# A minibinder against a putative lipid kinase from Anaerococcus hydrogenalis

The target, a putative lipid kinase or one domain of it: MGTGNDFSKNFSYKNFKVENLLNLKDRKIDLIKVNNKIGINVLSLGFDTLVLEKAYEFLNKNPHLGKKAYLLGVIKALKHLSYKDLSFKIYDKDNKAIEFEDKFLLSAICNGGYYGSGFNPAPSAKIDDGLLNLVYAKKLPNLLLPSLIIRYKFGLLEKSKYLDEIKIKKGQIRSSEKILANIDGEIFESKKINFQILENSLTWTYFDKTQKKC

The starting minibinder, 92 residues long: SDNENLRILLKALDIVDGDDDPDDPEEALKLARKQIKDMRRILEKNKDSKLAEEALEAMFIIASYFRIVIGPDSEDAQEFLEVLFNFYFGSS

This is the structural model for those sequences.
């Protein structure tokens, strides 16, 4: 998984001491089912996956680049940018069906808020609230692309009219062309992507920093 | 300094934010050159402080995009990109 290390950033393992062994706690977290796969952190498609694909090409040639390969991936993906005609059918937090279609630059369905290459498009995402955060960008003016990508990368969504965020439980994305997508950094293609939250499906052991010595 | 770094990032975003693209390629080029000059001014004003990696990444994305869209003849974007590239991928 390309996002496992980033997912652990939702937990703290610093300052471990022997006296705190009795403060270990378990937490149930949600997972994402994507077609026949299980993910932990994020399903994304469009520009995000193109960035990832280009970053992997840079890392294959020079592993020493590390996280900087993702910035180079963004730059390379901008040269190959295309909008995709996508149809969404999603179910919000109240199980209300919402259907829409448009030309899209990117979409991310997030369980965790932070994932690889420093992207945090859904900083309000919670790993245990039974919800996913759908963030998407429709077609937009070319000179606004840099600001949108930066806002998306850093989760600064509220002032852009081209970025939207919706809390959802499940959905389906369809296209007449294969969609380039990834689940936790694993790239795949499909014309139809089904996704849903799997509530309380993983027990994660963590250290509770709020405990104090008695 | 985290508040200072966010402020600098938001300044870079403010330069490139807007409601409209110019339809005329010449007007789009003029706007992009002005945006690059404004971002170079932010970098120069802050050259003695450590800019946050996020602000440098944002400026790098913007400069690279304008070089791609306007073409390789944009000396302002290419020069600024080279400075940002050396700063970001250098050992400092």
């Amino acid at each position: 998984m390309g996002t496992g290390n980033d997912f652990s950033k939702n937990f703290s393992y610093k300052n471990f001491k022997v006296e705190n062994l009795l403060n270990l706690k378990d937490r149930k977290i949600d997972l994402i089912k994507v077609n026949n796969k299980i993910g932990i952190n994020v399903l994304s498609l469009g520009f995000d996956t193109l960035v990832l694909e280009k970053a992997y090409e840079f890392l294959n040639k020079n592993p020493h680049l590390g996280k900087k390969a993702y910035l180079l991936g963004v730059i390379k993906a901008l040269k190959h940018l295309s909008y995709k005609d996508l149809s969404f059918k999603i179910y919000d937090k109240d199980n209300k069906a919402i259907e829409f279609e448009d030309k899209f630059l990117l979409s991310a369905i997030c369980n965790g808020g932070y994932y690889g290459s420093g992207f945090n498009p859904a900083p309000s995402a919670k790993i245990d609230d039974g919800l996913l955060n759908l963030v998407y960008a429709k077609k937009l003016p070319n000179l606004l692309l840099p600001s949108l990508i930066i806002r998306y990368k850093f989760g600064l969504l509220e002032k852009s009219k081209y970025l939207d965020e919706i809390k959802i439980k499940k959905g389906q994305i369809r296209s007449s062309e294969k969609i380039l997508a990834n689940i936790d950094g694993e790239i795949f293609e499909s014309k139809k992507i089904n996704f849903q939250i799997l509530e309380n499906s993983l027990t994660w052991t963590y250290f509770d920093k709020t405990q104090k010595k008695c | 300094s985290d508040n200072e770094n966010l402020r600098i990032l938001l300044k870079a975003l403010d330069i490139v934010d807007g409601d409209d693209d110019p339809d005329d390629p010449e007007e789009a080029l003029k706007l992009a050159r002005k945006q690059i000059k404004d971002m170079r001014r932010i970098l120069e004003k802050n050259k003695d402080s450590k800019l946050a990696e996020e602000a440098l990444e944002a400026m790098f994305i913007i400069a690279s995009y304008f070089r791609i869209v306007i073409g390789p003849d944009s000396e302002d974007a290419q020069e600024f990109l080279e400075v940002l590239f050396n700063f970001y991928f250098g050992s400092s």

The site was a largely hydrophobic, helical surface, with target Leu71, Val74, Ile75 and Leu78 on one side and Leu143, Pro146, Ile150 and Phe154 on the other, bordered by lysines and Arg151. The binder laid helix 3 across it, flanked by helices 1 and 4. All structures and binding effects described here were computed rather than measured.

## Helix 3 and its flanks

The first candidate, Phe60→Lys, ranked far lower than the starting design, the initial incumbent. From helix 3, the ring had rested against target Leu71 and Ile75, and with lysine the model found no reliable pose. A charged side chain was probably a poor cover for those aliphatic residues.

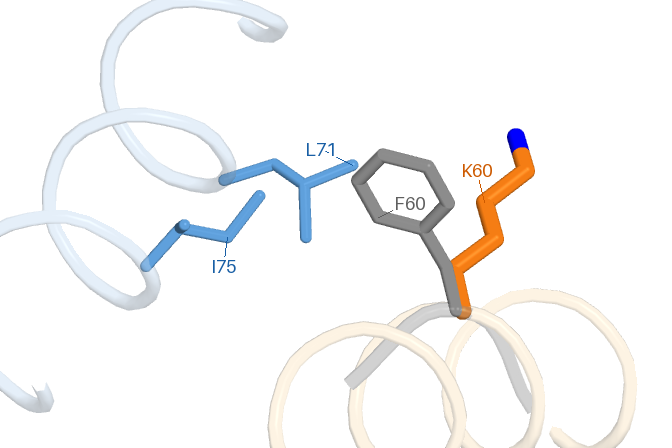
Phe60→Lys, with the old side chain in gray, the new one in orange, and target Leu71 and Ile75 in blue. Only one of the repeated predictions is pictured each time, with dashes for its possible hydrogen bonds; the text follows the consensus of the predictions, so the two can differ.

Combining Leu13→Val, Asp17→Leu, Ile61→Asp and Tyr88→Phe sharply decreased predicted affinity. Binder Ile61 had sat among target Leu71, Val74 and Ile150, where burying a carboxylate should be costly. However, binder Asp17 also gave up the group that bonded to target Ser147 and Arg151, so the blame could not be assigned.

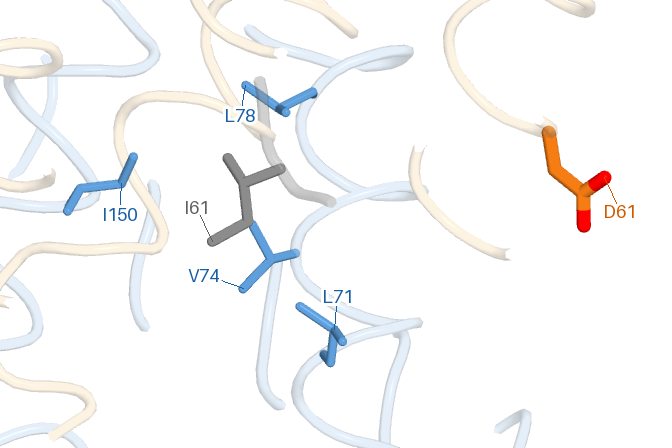
Ile61→Asp, laid onto the earlier pose, among target Leu71, Val74, Leu78 and Ile150.

The candidate with Leu13→Asp, Asp21→Met, Glu57→Trp and Ile68→Leu came out behind in the prediction. Binder Glu57 had formed a salt bridge with target Lys153, which tryptophan cannot do, and Asp21 in the binder's loop had hydrogen-bonded to the backbone of target Asn142 and Leu143. Either loss may have mattered, as may the new charge near target Ile150.

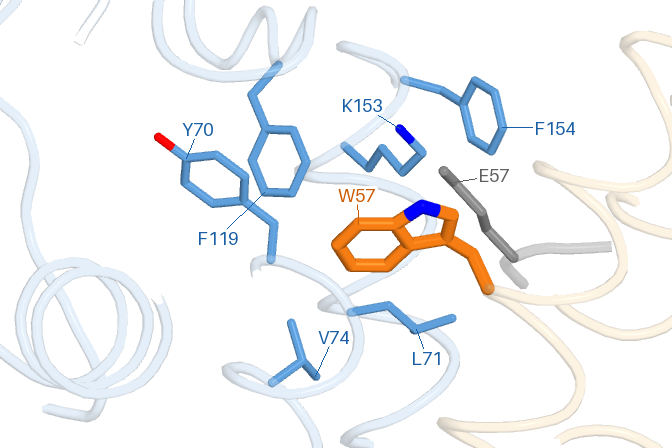
Glu57→Trp near target Tyr70, Leu71, Lys153 and Phe154.

Ser64→Phe alone made the design much less likely to bind, by the model. The small serine on helix 3 had fitted against target Ile75. Although that neighbor is hydrophobic, there was probably too little room for a ring.

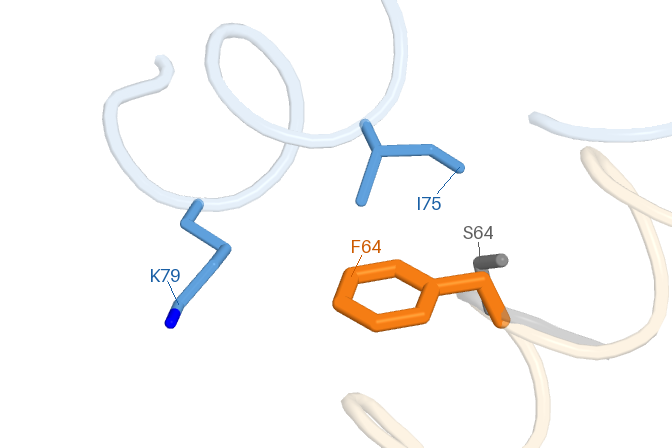
Ser64→Phe beside target Ile75 and Lys79.

Together, Pro22→Asp, Tyr65→Leu, Phe66→Leu and Phe85→Trp ranked lower than the incumbent. Binder Tyr65 had spanned target Leu78, Leu145 and Pro146 while hydrogen-bonding to the Asn142 backbone, and binder Phe66 had touched target Leu143. Leucines would offer less reach and no hydroxyl, though their effect was not separated from the other substitutions.

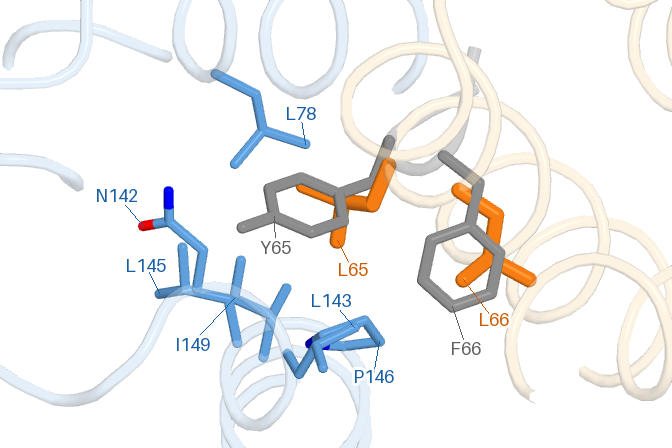
Tyr65→Leu and Phe66→Leu with target Leu78, Asn142, Leu143, Leu145 and Pro146.

## Around target Leu71 and Ile150

Predicted affinity fell steeply with Ile61→Gln. The isoleucine had joined the two sides of the site, touching target Leu71 and Val74 on one and Ile150 on the other. An amide there would presumably shed water without finding hydrogen-bond partners.

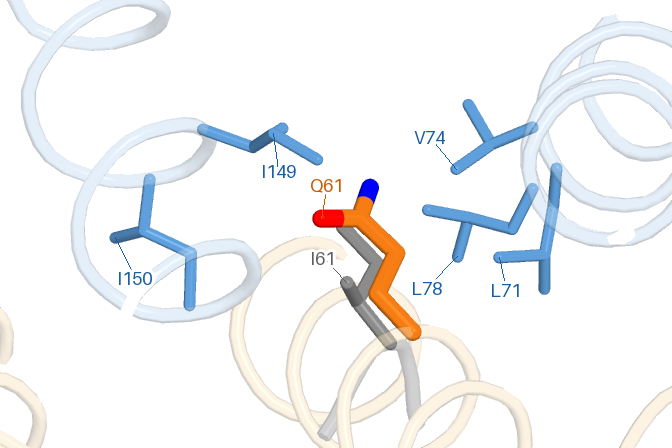
Ile61→Gln amid target Leu71, Val74, Leu78, Ile149 and Ile150.

Ile61→Phe also ranked far lower, and the model could not place the binder with confidence. Phenylalanine brought a nonpolar group to the same pocket, so hydrophobicity alone seemed insufficient. The size and branched shape of isoleucine probably mattered too.

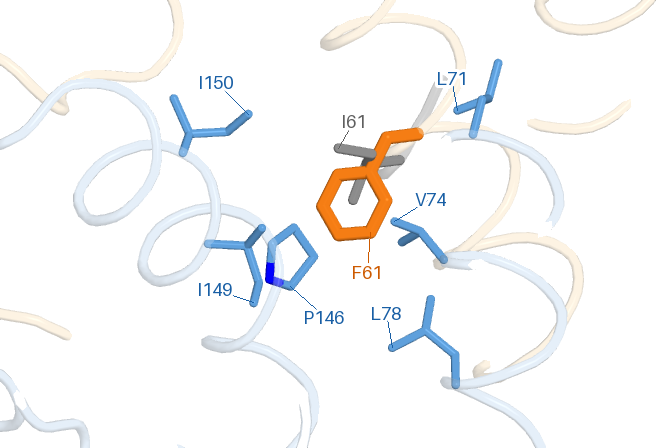
Ile61→Phe surrounded by target Leu71, Val74, Leu78, Pro146 and Ile150.

On helix 1, Leu13→Ala was expected to hurt badly. The leucine had lain against target Ser147 and Ile150, and a lone methyl group would probably fall short of them, leaving a gap in the packing.

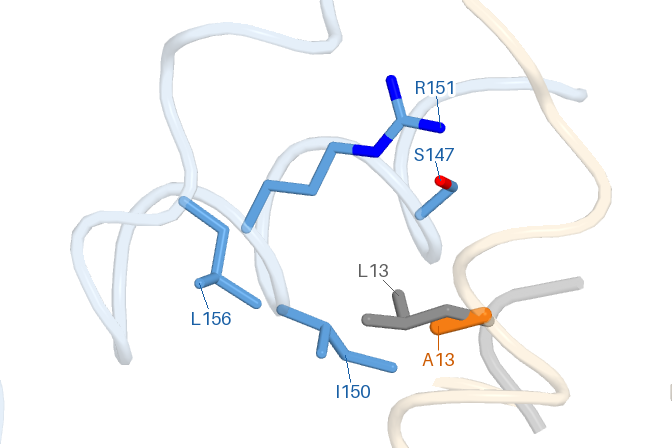
Leu13→Ala opposite target Ser147, Ile150, Arg151 and Leu156.

Phe60→Glu came out behind the incumbent in the prediction, though by less than lysine had. An acid may be easier to tolerate near this lysine-rich site, but neither charge appeared to replace the ring's contact with target Leu71 and Ile75.

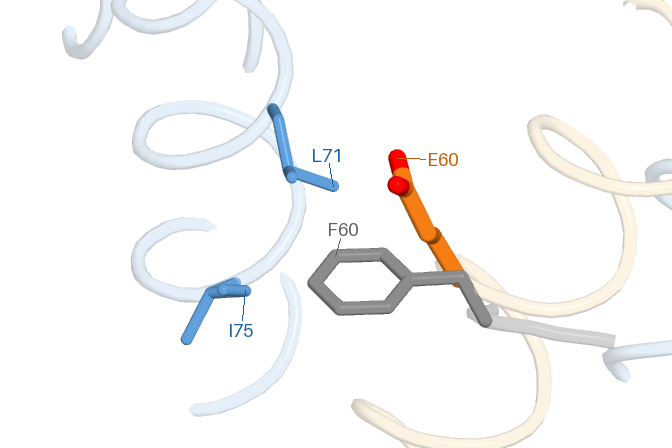
Phe60→Glu next to target Leu71 and Ile75.

With Val16→Leu, Glu57→Ser, Ile61→Ala and Phe89→Leu, the model judged binding far less likely. Alanine may have left the central pocket underfilled, and serine could not keep the salt bridge to target Lys153. Binder Val16 had touched target Ser147, and binder Phe89 target Lys68 and Leu72, so several contacts were at stake together.

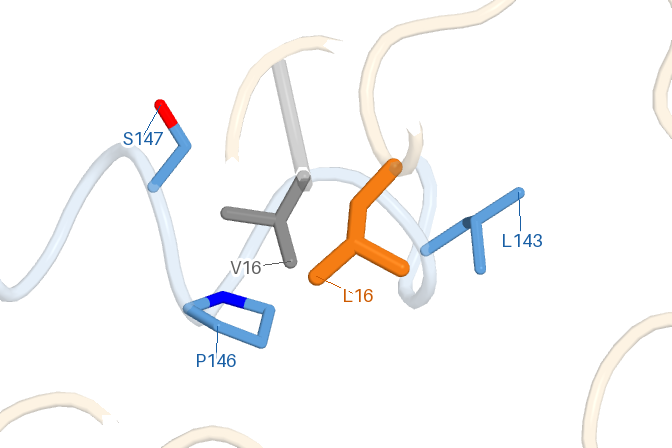
Val16→Leu near target Leu143, Pro146 and Ser147.

A candidate carrying Glu53→Leu, Glu57→Ala, Ile62→Lys and Phe89→Tyr ranked far lower. It removed the acids that had paired with target Lys67 and Lys153, and put a positive charge where binder Ile62 had met target Pro146 and Ile150. Both charge complementarity and packing plausibly suffered. The starting design remained the incumbent.

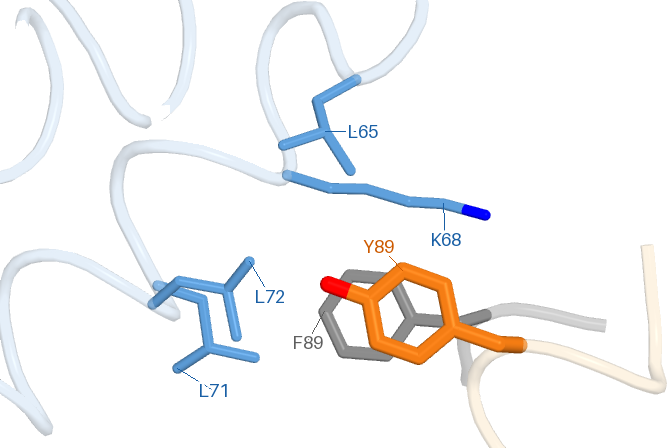
Phe89→Tyr, laid onto the earlier pose, with target Leu65, Lys68, Leu71 and Leu72.

## The loops and the rim of the site

Pro72→Glu greatly increased predicted affinity, and this candidate became the incumbent. Neither residue, in the loop after helix 3, made steady contact with the target, although nearby binder Ile70 gained a contact with target Leu143. The contacts hardly explained so large an effect. Removing proline may have relaxed the loop, or the added negative charge may have suited the basic site.

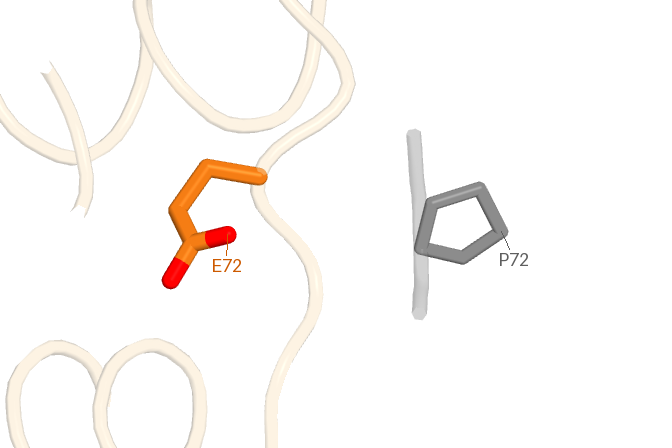
Pro72→Glu, with the old binder laid onto the new pose and no target residue close enough to be drawn.

On that background, Pro22→Ser, Ala28→Ile, Glu54→Phe and Phe66→Ile came out far behind in the prediction. Binder Pro22 had leaned on target Leu143, which binder Ala28 and Phe66 only grazed, while binder Glu54 had lain against target Phe154. Reshaping the surroundings of Leu143 may have spoiled the fit, but no dependable pose was available to confirm it.

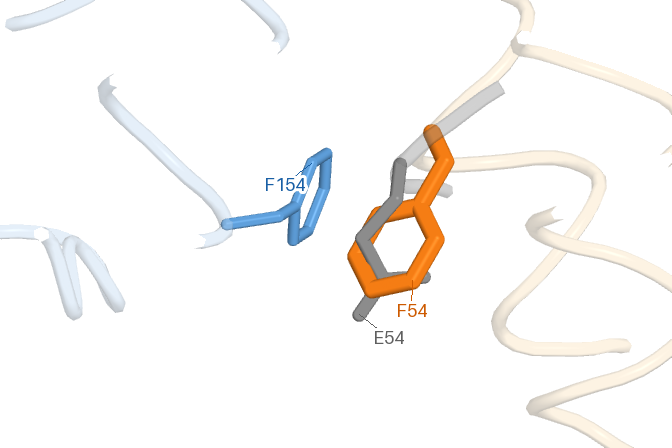
Glu54→Phe beside target Phe154.

Predicted affinity dropped sharply with Leu9→Asn, Glu57→Asp, Tyr65→Trp and Val69→Ala. In the incumbent, binder Leu9 had no steady contact and Val69 merely brushed target Leu78. Suspicion therefore fell on the shorter acid, which might miss target Lys153, and on the bulkier indole, which might lose tyrosine's hydrogen bond to target Asn142.

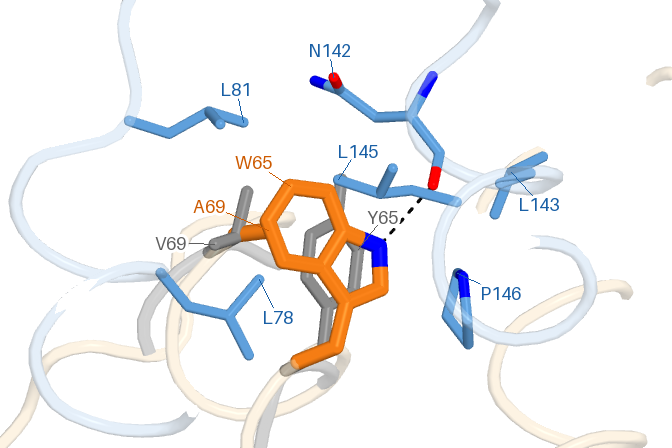
Tyr65→Trp and Val69→Ala with target Leu78, Leu81, Asn142, Leu145 and Pro146.

## The faces of helices 1 and 3

The set Leu9→Phe, Glu54→Gln, Phe60→Met and Ser64→Pro ranked far below the incumbent. Binder Phe60 had covered target Leu71, and binder Ser64 had met target Ile75. Proline lacks the backbone hydrogen that a helix needs and could have distorted this stretch, although it was not tested alone.

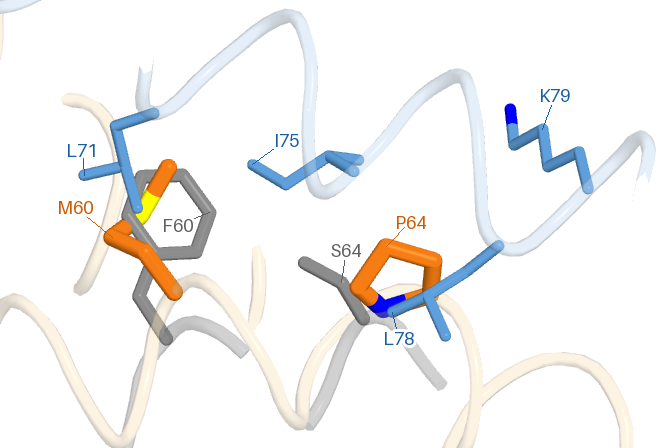
Phe60→Met and Ser64→Pro facing target Leu71, Ile75, Leu78 and Lys79.

Asp17→Ser, Glu53→Tyr, Ala58→Gly and Tyr88→Phe were together expected to hurt greatly. Binder Asp17 and Glu53 had little or no contact by then, whereas Ala58 touched target Ile150, and glycine might both leave a gap and loosen helix 3. On helix 4, Tyr88 had hydrogen-bonded to target Lys68 through backbone, so the cost of losing its hydroxyl was unclear.

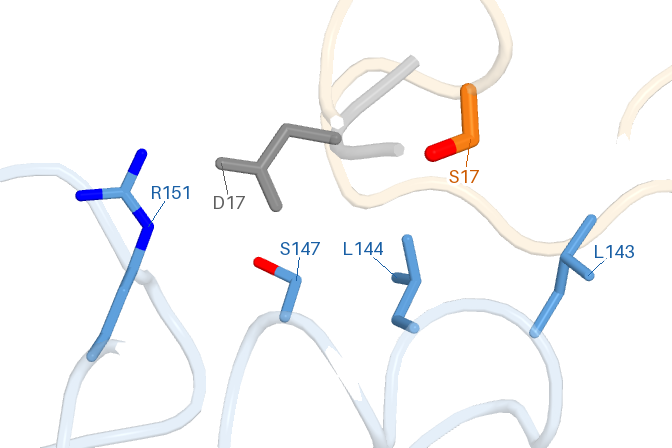
Asp17→Ser, laid onto the earlier pose, near target Leu143, Leu144, Ser147 and Arg151.

The candidate with Leu13→Phe, Asp17→Glu, Gly18→Glu and Ser49→Asp ranked higher and replaced the incumbent. Where leucine had touched target Ser147 and Ile150, Phe13 lay against target Leu144, Pro146 and Ser147. The longer Glu17 reached target Leu144, Lys161 and Tyr162 and hydrogen-bonded to the Lys161 backbone, whereas aspartate had only skimmed Ser147.

Binder Val16 also gained target Leu144, and binder Pro22 and Asp23 gained target Pro141. In exchange, binder Pro22 and Ile70 lost target Leu143, and binder Ile62 lost target Pro146. Since the new Glu18 and Asp49 made no steady contact, Phe13 and Glu17 were the likelier contributors, but none was isolated.

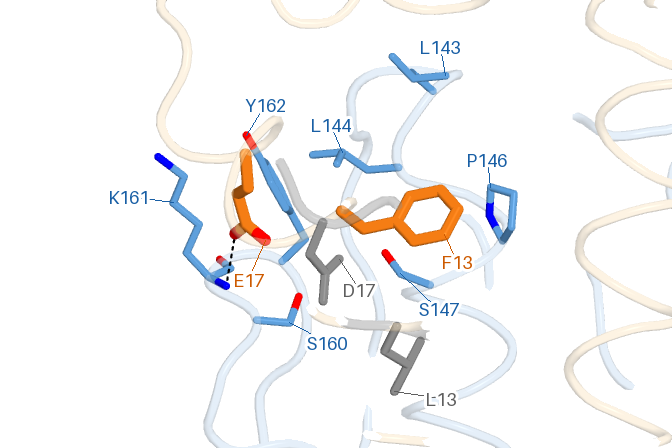
Asp17→Glu and Leu13→Phe, with the old binder laid onto the new pose, near target Leu144, Pro146, Ser147, Lys161 and Tyr162.

## What the target wants from a binder

That candidate was the best overall, carrying Leu13→Phe, Asp17→Glu, Gly18→Glu, Ser49→Asp and Pro72→Glu. It ranked far above the start and had a confidently predicted interface.

Its sequence: SDNENLRILLKAFDIVEEDDDPDDPEEALKLARKQIKDMRRILEKNKDDKLAEEALEAMFIIASYFRIVIGEDSEDAQEFLEVLFNFYFGSS

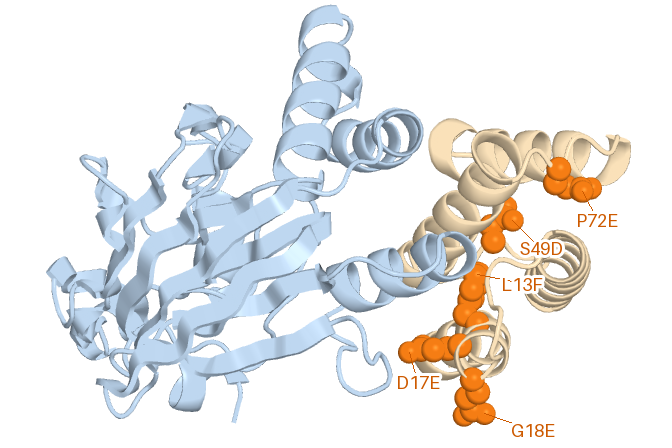
The whole final complex, with the target in pale blue, the binder in pale orange, and side chains that differ from the start as orange spheres.

The predictions favored a closely fitted helix 3. Single substitutions gave the clearest support for a nonpolar ring at binder position 60, a branched aliphatic isoleucine at 61 and a small residue at 64. On helix 1, position 13 appeared to need a large hydrophobic side chain, with the best design pairing Phe13 with Glu17.

With weaker support, from combined substitutions, the predictions favored keeping binder Glu57 for target Lys153, Tyr65 for the target's Asn142 backbone, Ala58 and Ile62 against target Ile150, and the helix 4 aromatics beside target Lys68. They also preferred glutamate to proline at binder position 72, outside the contact surface. They argued against charged or polar groups in the hydrophobic center, extra bulk at 61 or 64 and, less certainly, proline or glycine within helix 3.